# Fitting a minibinder to RadA, mutation by mutation

An exposed strand edge beside a greasy hollow asks two kinds of chemistry of a binder. The edge offers backbone hydrogen bonds, while the hollow offers nonpolar surface to bury, with polar and charged groups around its rim. This was the problem posed by the DNA repair protein RadA from Chloroflexota, whose sequence here may represent a single domain.

Target sequence: MITSIEPKVGSWLLLVGPRSINTTMLTAIARLGEHGALRVLDGGNRFNAYTVARAARGRPEVLNRITVSRAFTCYQVLSLLESTPAIQVPFVVLDMLSTFYDEAVQLGERKRILRACIEHLRRLERLAGGAVSIHPPAVPSPAAQELWELLRASAADTYFVESIAPAPEPLRLF

Starting binder: MKKKKFKDLEEFMEFFREGKLEKDVEYEFPVGNYTVIFRPKKKKDKFIALFLYILLKLLAEEQ

Modelled complex:
């Protein structure tokens, strides 16, 4: 299909890091709000309105540019992504896999839901750039590895942030 | 797979701005109290560049 108007094509990055960077992530979200509208989908109870408001102190218009929706189950993560329109507004998904680590849902179903989420991330990225963050589970598992690999394969870039530890090597994720 | 280490964030950012990042190369550099490891697949999006600049700068300022 050839048209005289082509939609802006974006992509999204995958950020893998310790939960300790969450305040910095929220500060970054506030700074991004200075540049335009931003959609935040909180998949792991990471969003703190006080932290963002403090980072945006003196610029109340930033708070009006940031929309936030929360999911508390992997089904709700899919529901949020399904209901998010494909428009030219960047998106940030915080701690996307947090609810997918819940083993009360069978792995096959969690993978089906994640693949559907990835299809919606692909839908959204056609018109806007984005970022998706995850934090490794406390206990590594083959299931968590499978979920991670599905998500990683769909990302444009992956960044790992590792705390400098007293041990001789950085922590290995998954 | 090749690995490349940078001395600091500024060295990485200069390399990044010059468009020299290669697919299937692992890049490593310190940022404040963190080590950042990056394995690019594609580099195309202005939002990603802005997000990374802001985030990495803020991580460098954590203390």
């Amino acid at each position: 299909m050839i048209t005289s108007i082509e939609p802006k094509v974006g992509s999204w990055l995958l950020l893998v890091g310790p939960r300790s960077i969450n305040t910095t992530m929220l500060t970054a979200i506030a700074r991004l709000g200075e540049h335009g509208a931003l959609r935040v989908l909180d998949g792991g109870n990471r969003f703190n309105a006080y932290t963002v408001a403090r980072a945006a102190r003196g610029r109340p218009e930033v708070l009006n540019r940031i929309t936030v929706s929360r999911a508390f189950t992997c089904y709700q993560v899919l529901s949020l992504l399904e209901s998010t329109p494909a428009i030219q507004v960047p998106f940030v998904v915080l701690d996307m896999l947090s609810t997918f680590y819940d083993e009360a849902v069978q792995l096959g179903e969690r993978k089906r839901i994640l693949r559907a989420c990835i299809e919606h991330l692909r839908r959204l990225e056609r018109l806007a750039g984005g970022a998706v963050s995850i934090h490794p589970p406390a206990v590594p598992s083959p299931a968590a590895q499978e979920l991670w690999e599905l998500l990683r394969a769909s990302a444009a870039d992956t960044y790992f942030v590792e705390s400098i530890a007293p041990a001789p090597e950085p922590l290995r994720l998954f | 797979m090749k690995k490349k280490k940078f001395k600091d964030l500024e060295e990485f950012m200069e390399f990044f701005r010059e468009g020299k990042l290669e697919k299937d190369v692992e890049y490593e550099f310190p940022v404040g109290n963190y080590t950042v490891i990056f394995r690019p697949k594609k580099k195309k999006d202005k939002f990603i560049a802005l997000f990374l600049y802001i985030l990495l700068k803020l991580l460098a300022e954590e203390q």

The 63-residue minibinder laid its third strand along the target's edge and its second helix across the hollow. All structures and effects on binding described here were computed, and none was measured in an experiment. A script chose the mutations, and each trial was compared with the current lead, initially the starting design.

## Thr35 to Asp and Glu62 to Ile

The binder's Thr35, in the strand, shared a backbone hydrogen bond with target Glu162, while Glu62, just past the helix, hydrogen-bonded to target Thr24. The double mutant ranked worse. Asp35 kept the backbone bond and touched target Ile164, but Ile62 only grazed Thr24. Either the lost hydrogen bond or an acid placed near Glu162 could have been responsible.

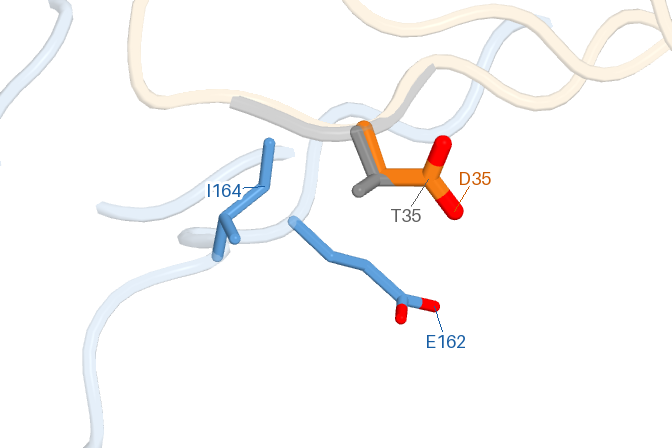
Thr35 to Asp near Glu162 and Ile164, with the old side chain gray, the new one orange and target residues blue. Each close-up shows one of several predicted models, with close polar atoms joined by dashes; the discussion ignores those that don't recur across predictions.

## Leu58 to Asn

Late in the binder's helix, Leu58 rested against target Thr24, Thr27 and Ala28. Asparagine was predicted to be strongly deleterious, and the model could no longer place the binder reliably. A shorter, polar amide probably made a poor partner for the methyl groups on this stretch of target helix.

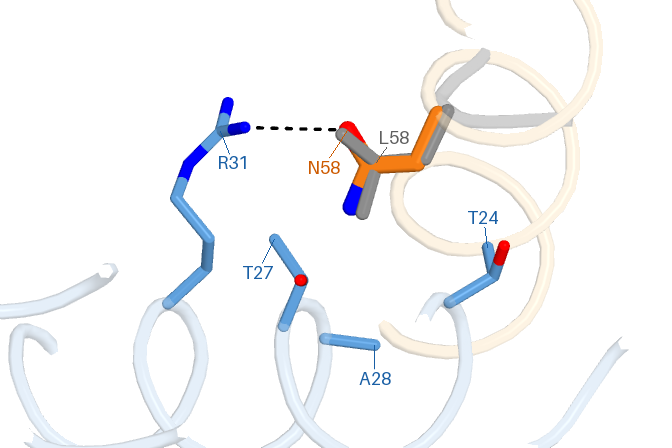
Leu58 to Asn beside target Thr24, Thr27, Ala28 and Arg31.

## Asp45 to Glu and Glu62 to Tyr

In the loop before the binder's helix, Asp45 touched target Gly10 and hydrogen-bonded to the backbone of Ser11. Glu62 had its bond to target Thr24. With both replaced, the design was less likely to bind, by the model. Glu45 and Tyr62 still touched those residues, but neither hydrogen bond survived, and binder Phe47 lost contact with target Leu38. Simple contact may have been a poor substitute for the polar bonds, though neither mutation can be blamed alone.

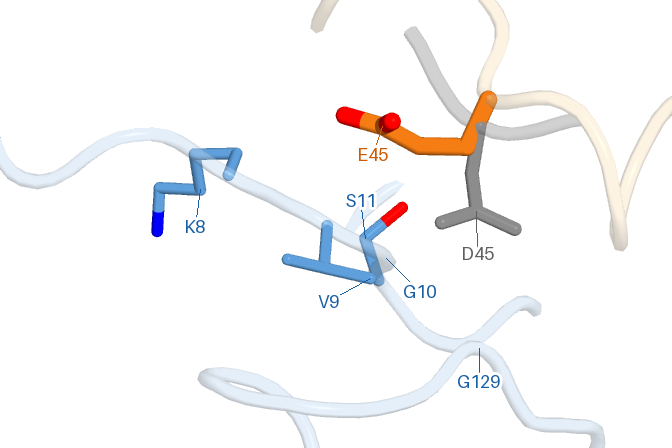
Asp45 to Glu near target Val9, Gly10, Ser11 and Gly129.

## Lys42 to Ser

Lys42, in the same binder loop, made a backbone hydrogen bond with target Ala156. The mutation was predicted to be neutral and was not kept. Ser42 lost that bond and merely brushed target Asp157, suggesting that neither the bond nor the long, charged side chain was essential.

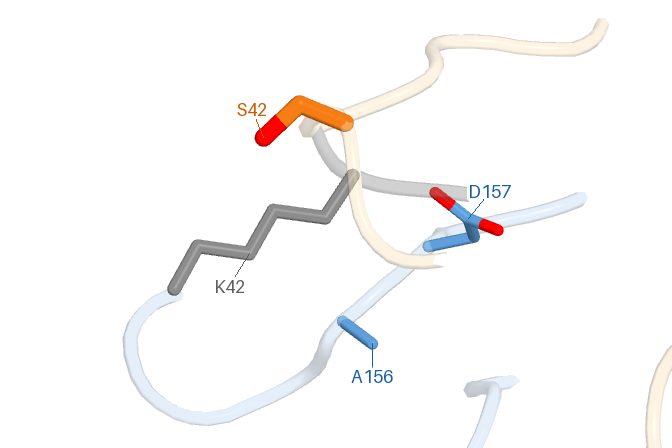
Lys42 to Ser next to target Ala156 and Asp157.

## Lys42 to Thr

This trial put a branched side chain in place of Lys42, the backbone partner of target Ala156. The ranking hardly moved, and lysine stayed. Thr42 leaned against Ala156 without the hydrogen bond, further evidence of a tolerant position.

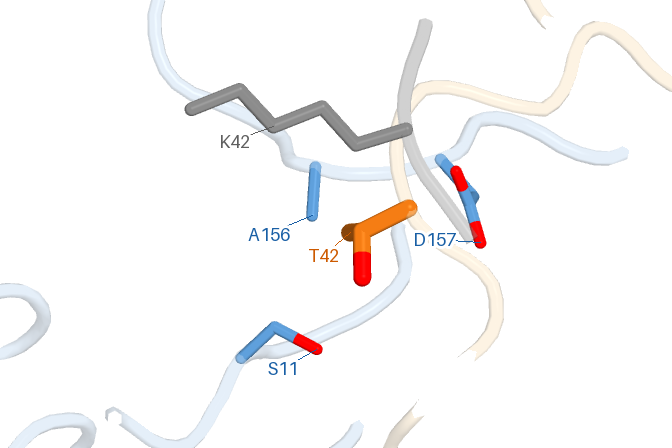
Lys42 to Thr with target Ser11, Ala156 and Asp157.

## Leu58 to Lys

The binder leucine that covered target Thr24, Thr27 and Ala28 was next exchanged for a long, charged residue. This design ranked far worse and yielded no trustworthy bound structure. Lysine has plenty of hydrocarbon, but its charge would be costly to bury and might be repelled by nearby target Arg31. Like asparagine, it pointed to a need for nonpolar character here.

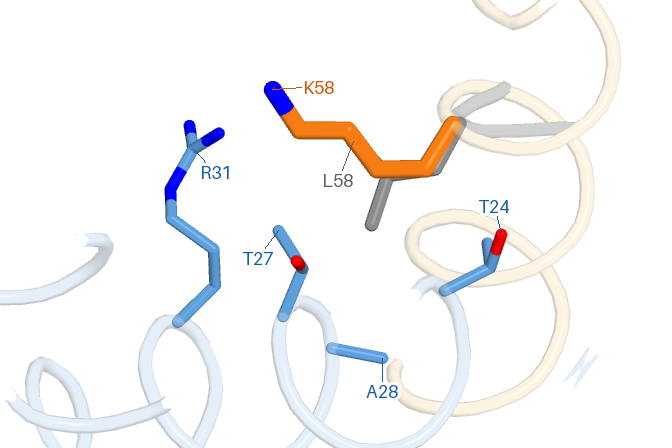
Leu58 to Lys among target Thr24, Thr27, Ala28 and Arg31.

## Leu50 to Gln

Earlier in the binder's helix, Leu50 lay against target Leu32 and His35. Glutamine left the design about as likely to bind, by the model, and was not adopted. Gln50 kept both neighbors. This position probably sat at the rim, where a side chain can offer its carbons to the target while leaving a polar tip in water.

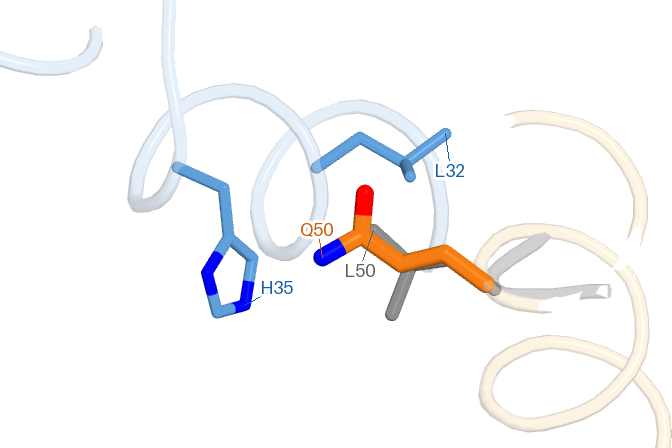
Leu50 to Gln against target Leu32 and His35.

## Tyr34 to Phe and Arg39 to Gln

Both positions were in the binder's strand. Tyr34 touched target Ile21, Val161, Glu162 and Ser163, while Arg39 shared a backbone bond with target Thr158 and sat near the like charge of Arg172. The pair was predicted to be deleterious.

Gln39 kept the backbone bond, hydrogen-bonded to target Arg152 and touched Phe160, but Phe34 lost Ser163. Elsewhere, binder Lys41 lost its bond to target Ala153, and binder Leu55 and Leu59 parted from target Met25 and Ile21, respectively. These scattered losses may have outweighed the local gains.

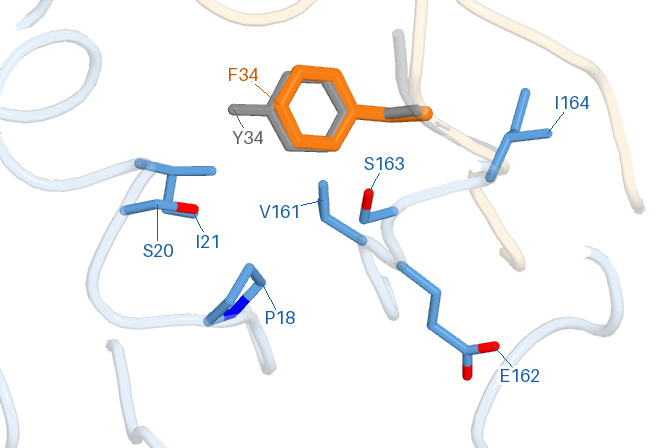
Tyr34 to Phe near target Ser20, Ile21, Val161, Glu162 and Ser163.

## Leu58 to Phe

Here an aromatic ring replaced the binder's Leu58 over target Thr24, Thr27 and Ala28. The design ranked worse, though the drop was smaller than with asparagine or lysine. Phe58 touched target Thr27 and Arg31, leaving Thr24 and Ala28. Binder Tyr34 gained a hydrogen bond to target Ser20, while binder Arg39 lost its bond to target Thr158. The site apparently cared about shape as well as greasiness.

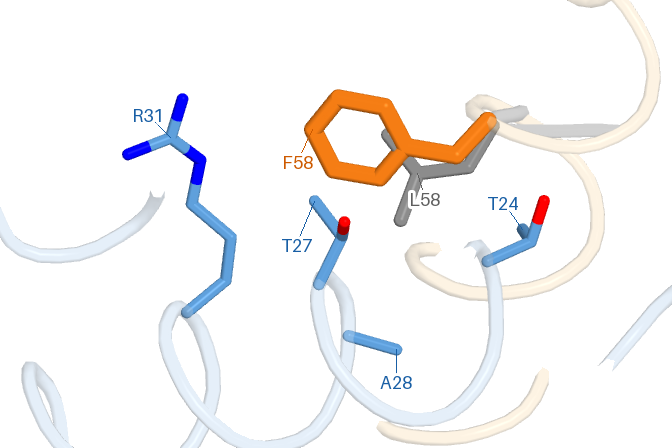
Leu58 to Phe alongside target Thr24, Thr27, Ala28 and Arg31.

## Asp45 to Leu

The binder's Asp45, which touched target Gly10 and bonded to the Ser11 backbone, was now mutated alone. Leucine made binding far less likely, by the model, and no dependable arrangement of the complex emerged. A bulkier, nonpolar side chain may have crowded the target's exposed backbone while offering it no polar partner.

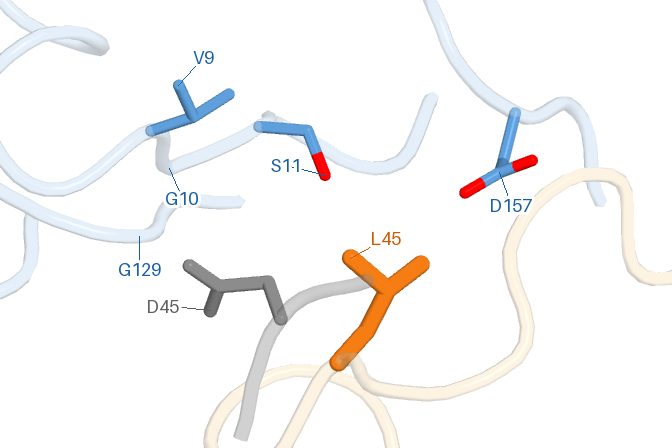
Asp45 to Leu near target Val9, Gly10, Ser11, Gly129 and Asp157.

## Phe38 to Met

From the binder's strand, Phe38 contacted target Asp157 and Tyr159. Methionine was predicted to be beneficial, and this design became the current lead. Met38 kept Tyr159 and let go of Asp157. A flexible side chain may have fitted beside the tyrosine more easily than a rigid ring, though the contacts alone did not explain the gain.

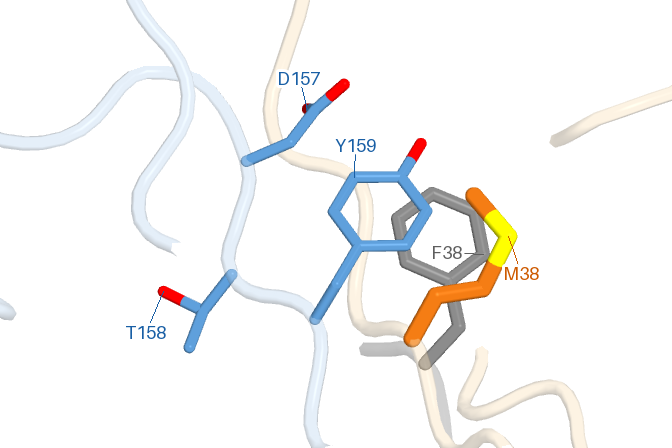
Phe38 to Met beside target Asp157, Thr158 and Tyr159.

## Phe47 to Trp

Near the start of the binder's helix, Phe47 sat among target Leu32, Leu38, Pro90, Gly129 and Gly130. Tryptophan ranked about level with the current lead and was not carried forward. It kept those contacts and reached target Val92 and Ala131, while binder Lys44 met target Tyr159. However, binder Arg39 lost its bond to target Thr158, and binder Leu58 left target Thr24. Better filling of this pocket may have been offset by a poorer fit elsewhere.

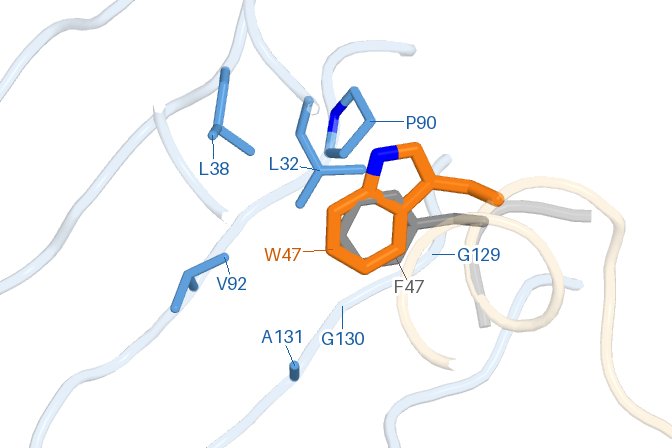
Phe47 to Trp among target Leu32, Leu38, Pro90, Val92, Gly129, Gly130 and Ala131.

## Thr35 to Ile and Asp45 to Ser

In the current lead, binder Thr35 retained its backbone bond to target Glu162, but Asp45 only skimmed target Val9, Gly10, Ser11 and Gly129. The double mutant ranked better, and both mutations joined Met38 in the current lead.

Ile35 kept the bond and added contact with target Ile164, while Ser45 stayed in light contact. Binder Lys44 gained target Tyr159, and binder Arg39 lost its bond to target Thr158. Isoleucine suits strands and offered Ile164 a nonpolar partner, as Asp35 had not. Serine remained small and polar, unlike Leu45. Either could have supplied the gain.

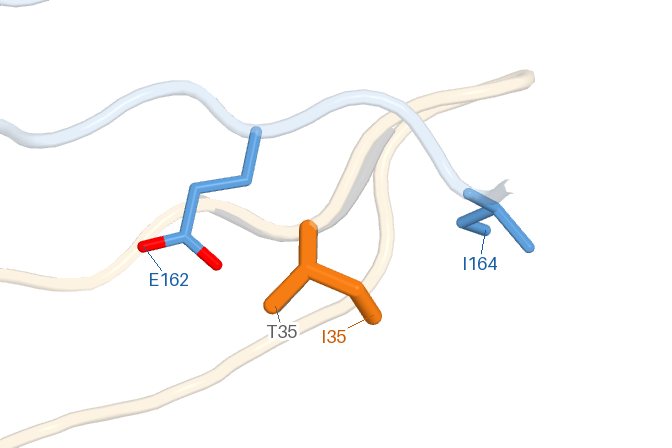
Thr35 to Ile next to target Glu162 and Ile164.

## Lys44 to Arg

By now, Lys44 in the binder's loop formed a salt bridge with target Asp157 and touched Tyr159. Arginine was predicted to be neutral, so the current lead stood. Arg44 preserved the salt bridge but left Tyr159. Binder Ile37, Arg39 and Ser45 gained interactions with target Phe160, Thr158 and Ser11, respectively, while binder Lys41 lost its hold on target Arg152, Ala155 and Ala156. The changes seemed to cancel.

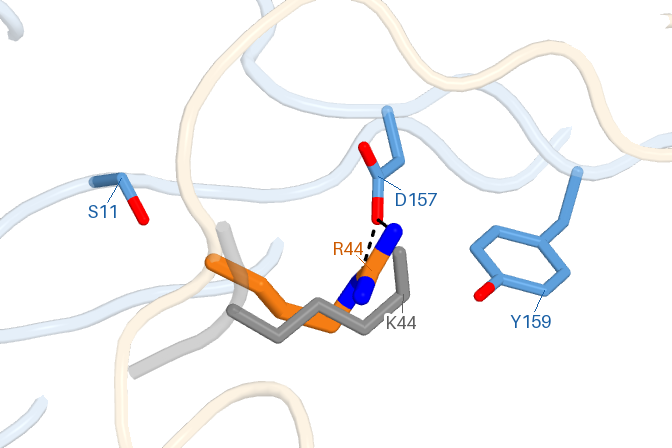
Lys44 to Arg with target Ser11, Asp157 and Tyr159.

## Arg39 to Val

The binder's Arg39, in the strand, now lay close to the like charge of target Arg152. Valine made no clear difference to the ranking and was not retained. It made only glancing contact with target Asp157 and Thr158. Perhaps water already screened the repulsion, leaving little to gain from removing it.

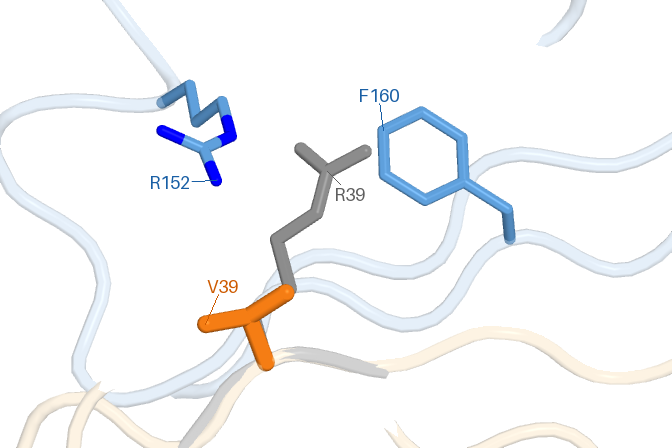
Arg39 to Val near target Arg152 and Phe160.

## Lys44 to Pro

This mutation put a ring in place of the binder lysine that paired with target Asp157 and touched Tyr159. The design was more likely to bind, by the model, and became the current lead. Pro44 kept Tyr159 but gave up the salt bridge. Binder Asn33 also lost its backbone bond to target Ile164, and binder Tyr34 left target Val161 and Glu162. Contacts did not account for the improvement; proline may have stiffened the loop in a favorable shape.

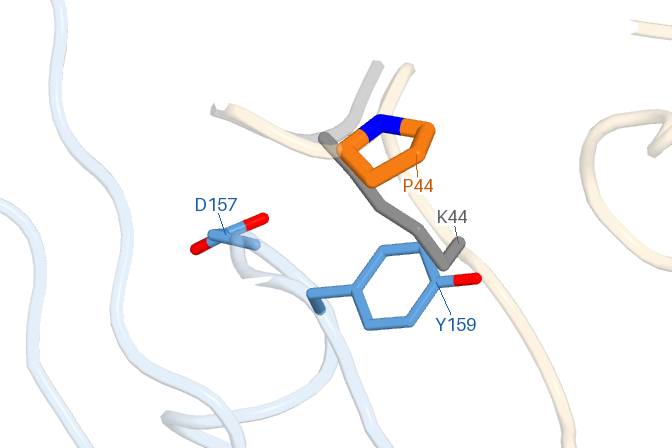
Lys44 to Pro beside target Asp157 and Tyr159.

## The final design

The best design carried Thr35 to Ile, Phe38 to Met, Lys44 to Pro and Asp45 to Ser. It ranked far better than the start, with a confidently predicted interface.

Final binder: MKKKKFKDLEEFMEFFREGKLEKDVEYEFPVGNYIVIMRPKKKPSKFIALFLYILLKLLAEEQ

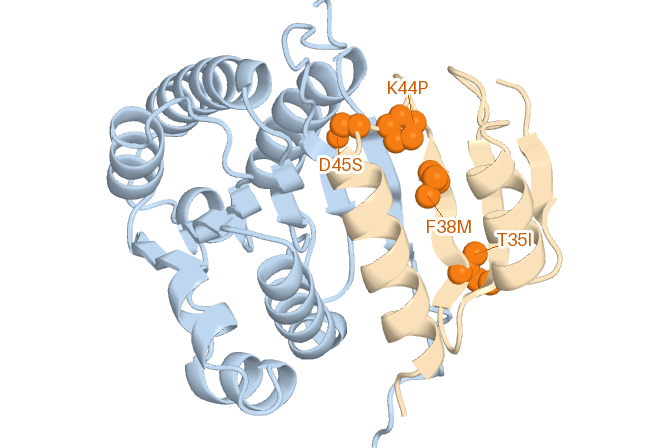
The final complex, with the target pale blue, the binder pale orange and side chains that differ from the start as orange spheres.

The helix kept most of its original contacts, but the strand pairing had shifted. Binder Ile37 now made the backbone bond to target Glu162, and neither Ile35 nor Met38 showed a clear contact with the target.

## What this target wants from a binder

The predictions favor a nonpolar helix face, with binder Phe47, Ile48, Phe51, Ile54, Leu55, Leu58 and Leu59 covering the hollow around target Leu13, Met25, Ala28 and Leu32. Of these, only positions 47 and 58 were varied. The former accepted either phenylalanine or tryptophan, while the latter preferred leucine to polar, charged or aromatic replacements.

Along the target's edge, the model favors a backbone bond to Glu162, with methionine at binder position 38 and proline at 44, against target Tyr159. Isoleucine at 35 and a small, polar serine at 45 were supported only as a pair. Binder positions 39, 42 and 50 appeared tolerant, and Glu62 seems worth keeping for its bond to target Thr24, although it was never mutated alone.

Above all, the predictions argue against a polar or charged residue at binder position 58 and a bulky, greasy one at 45.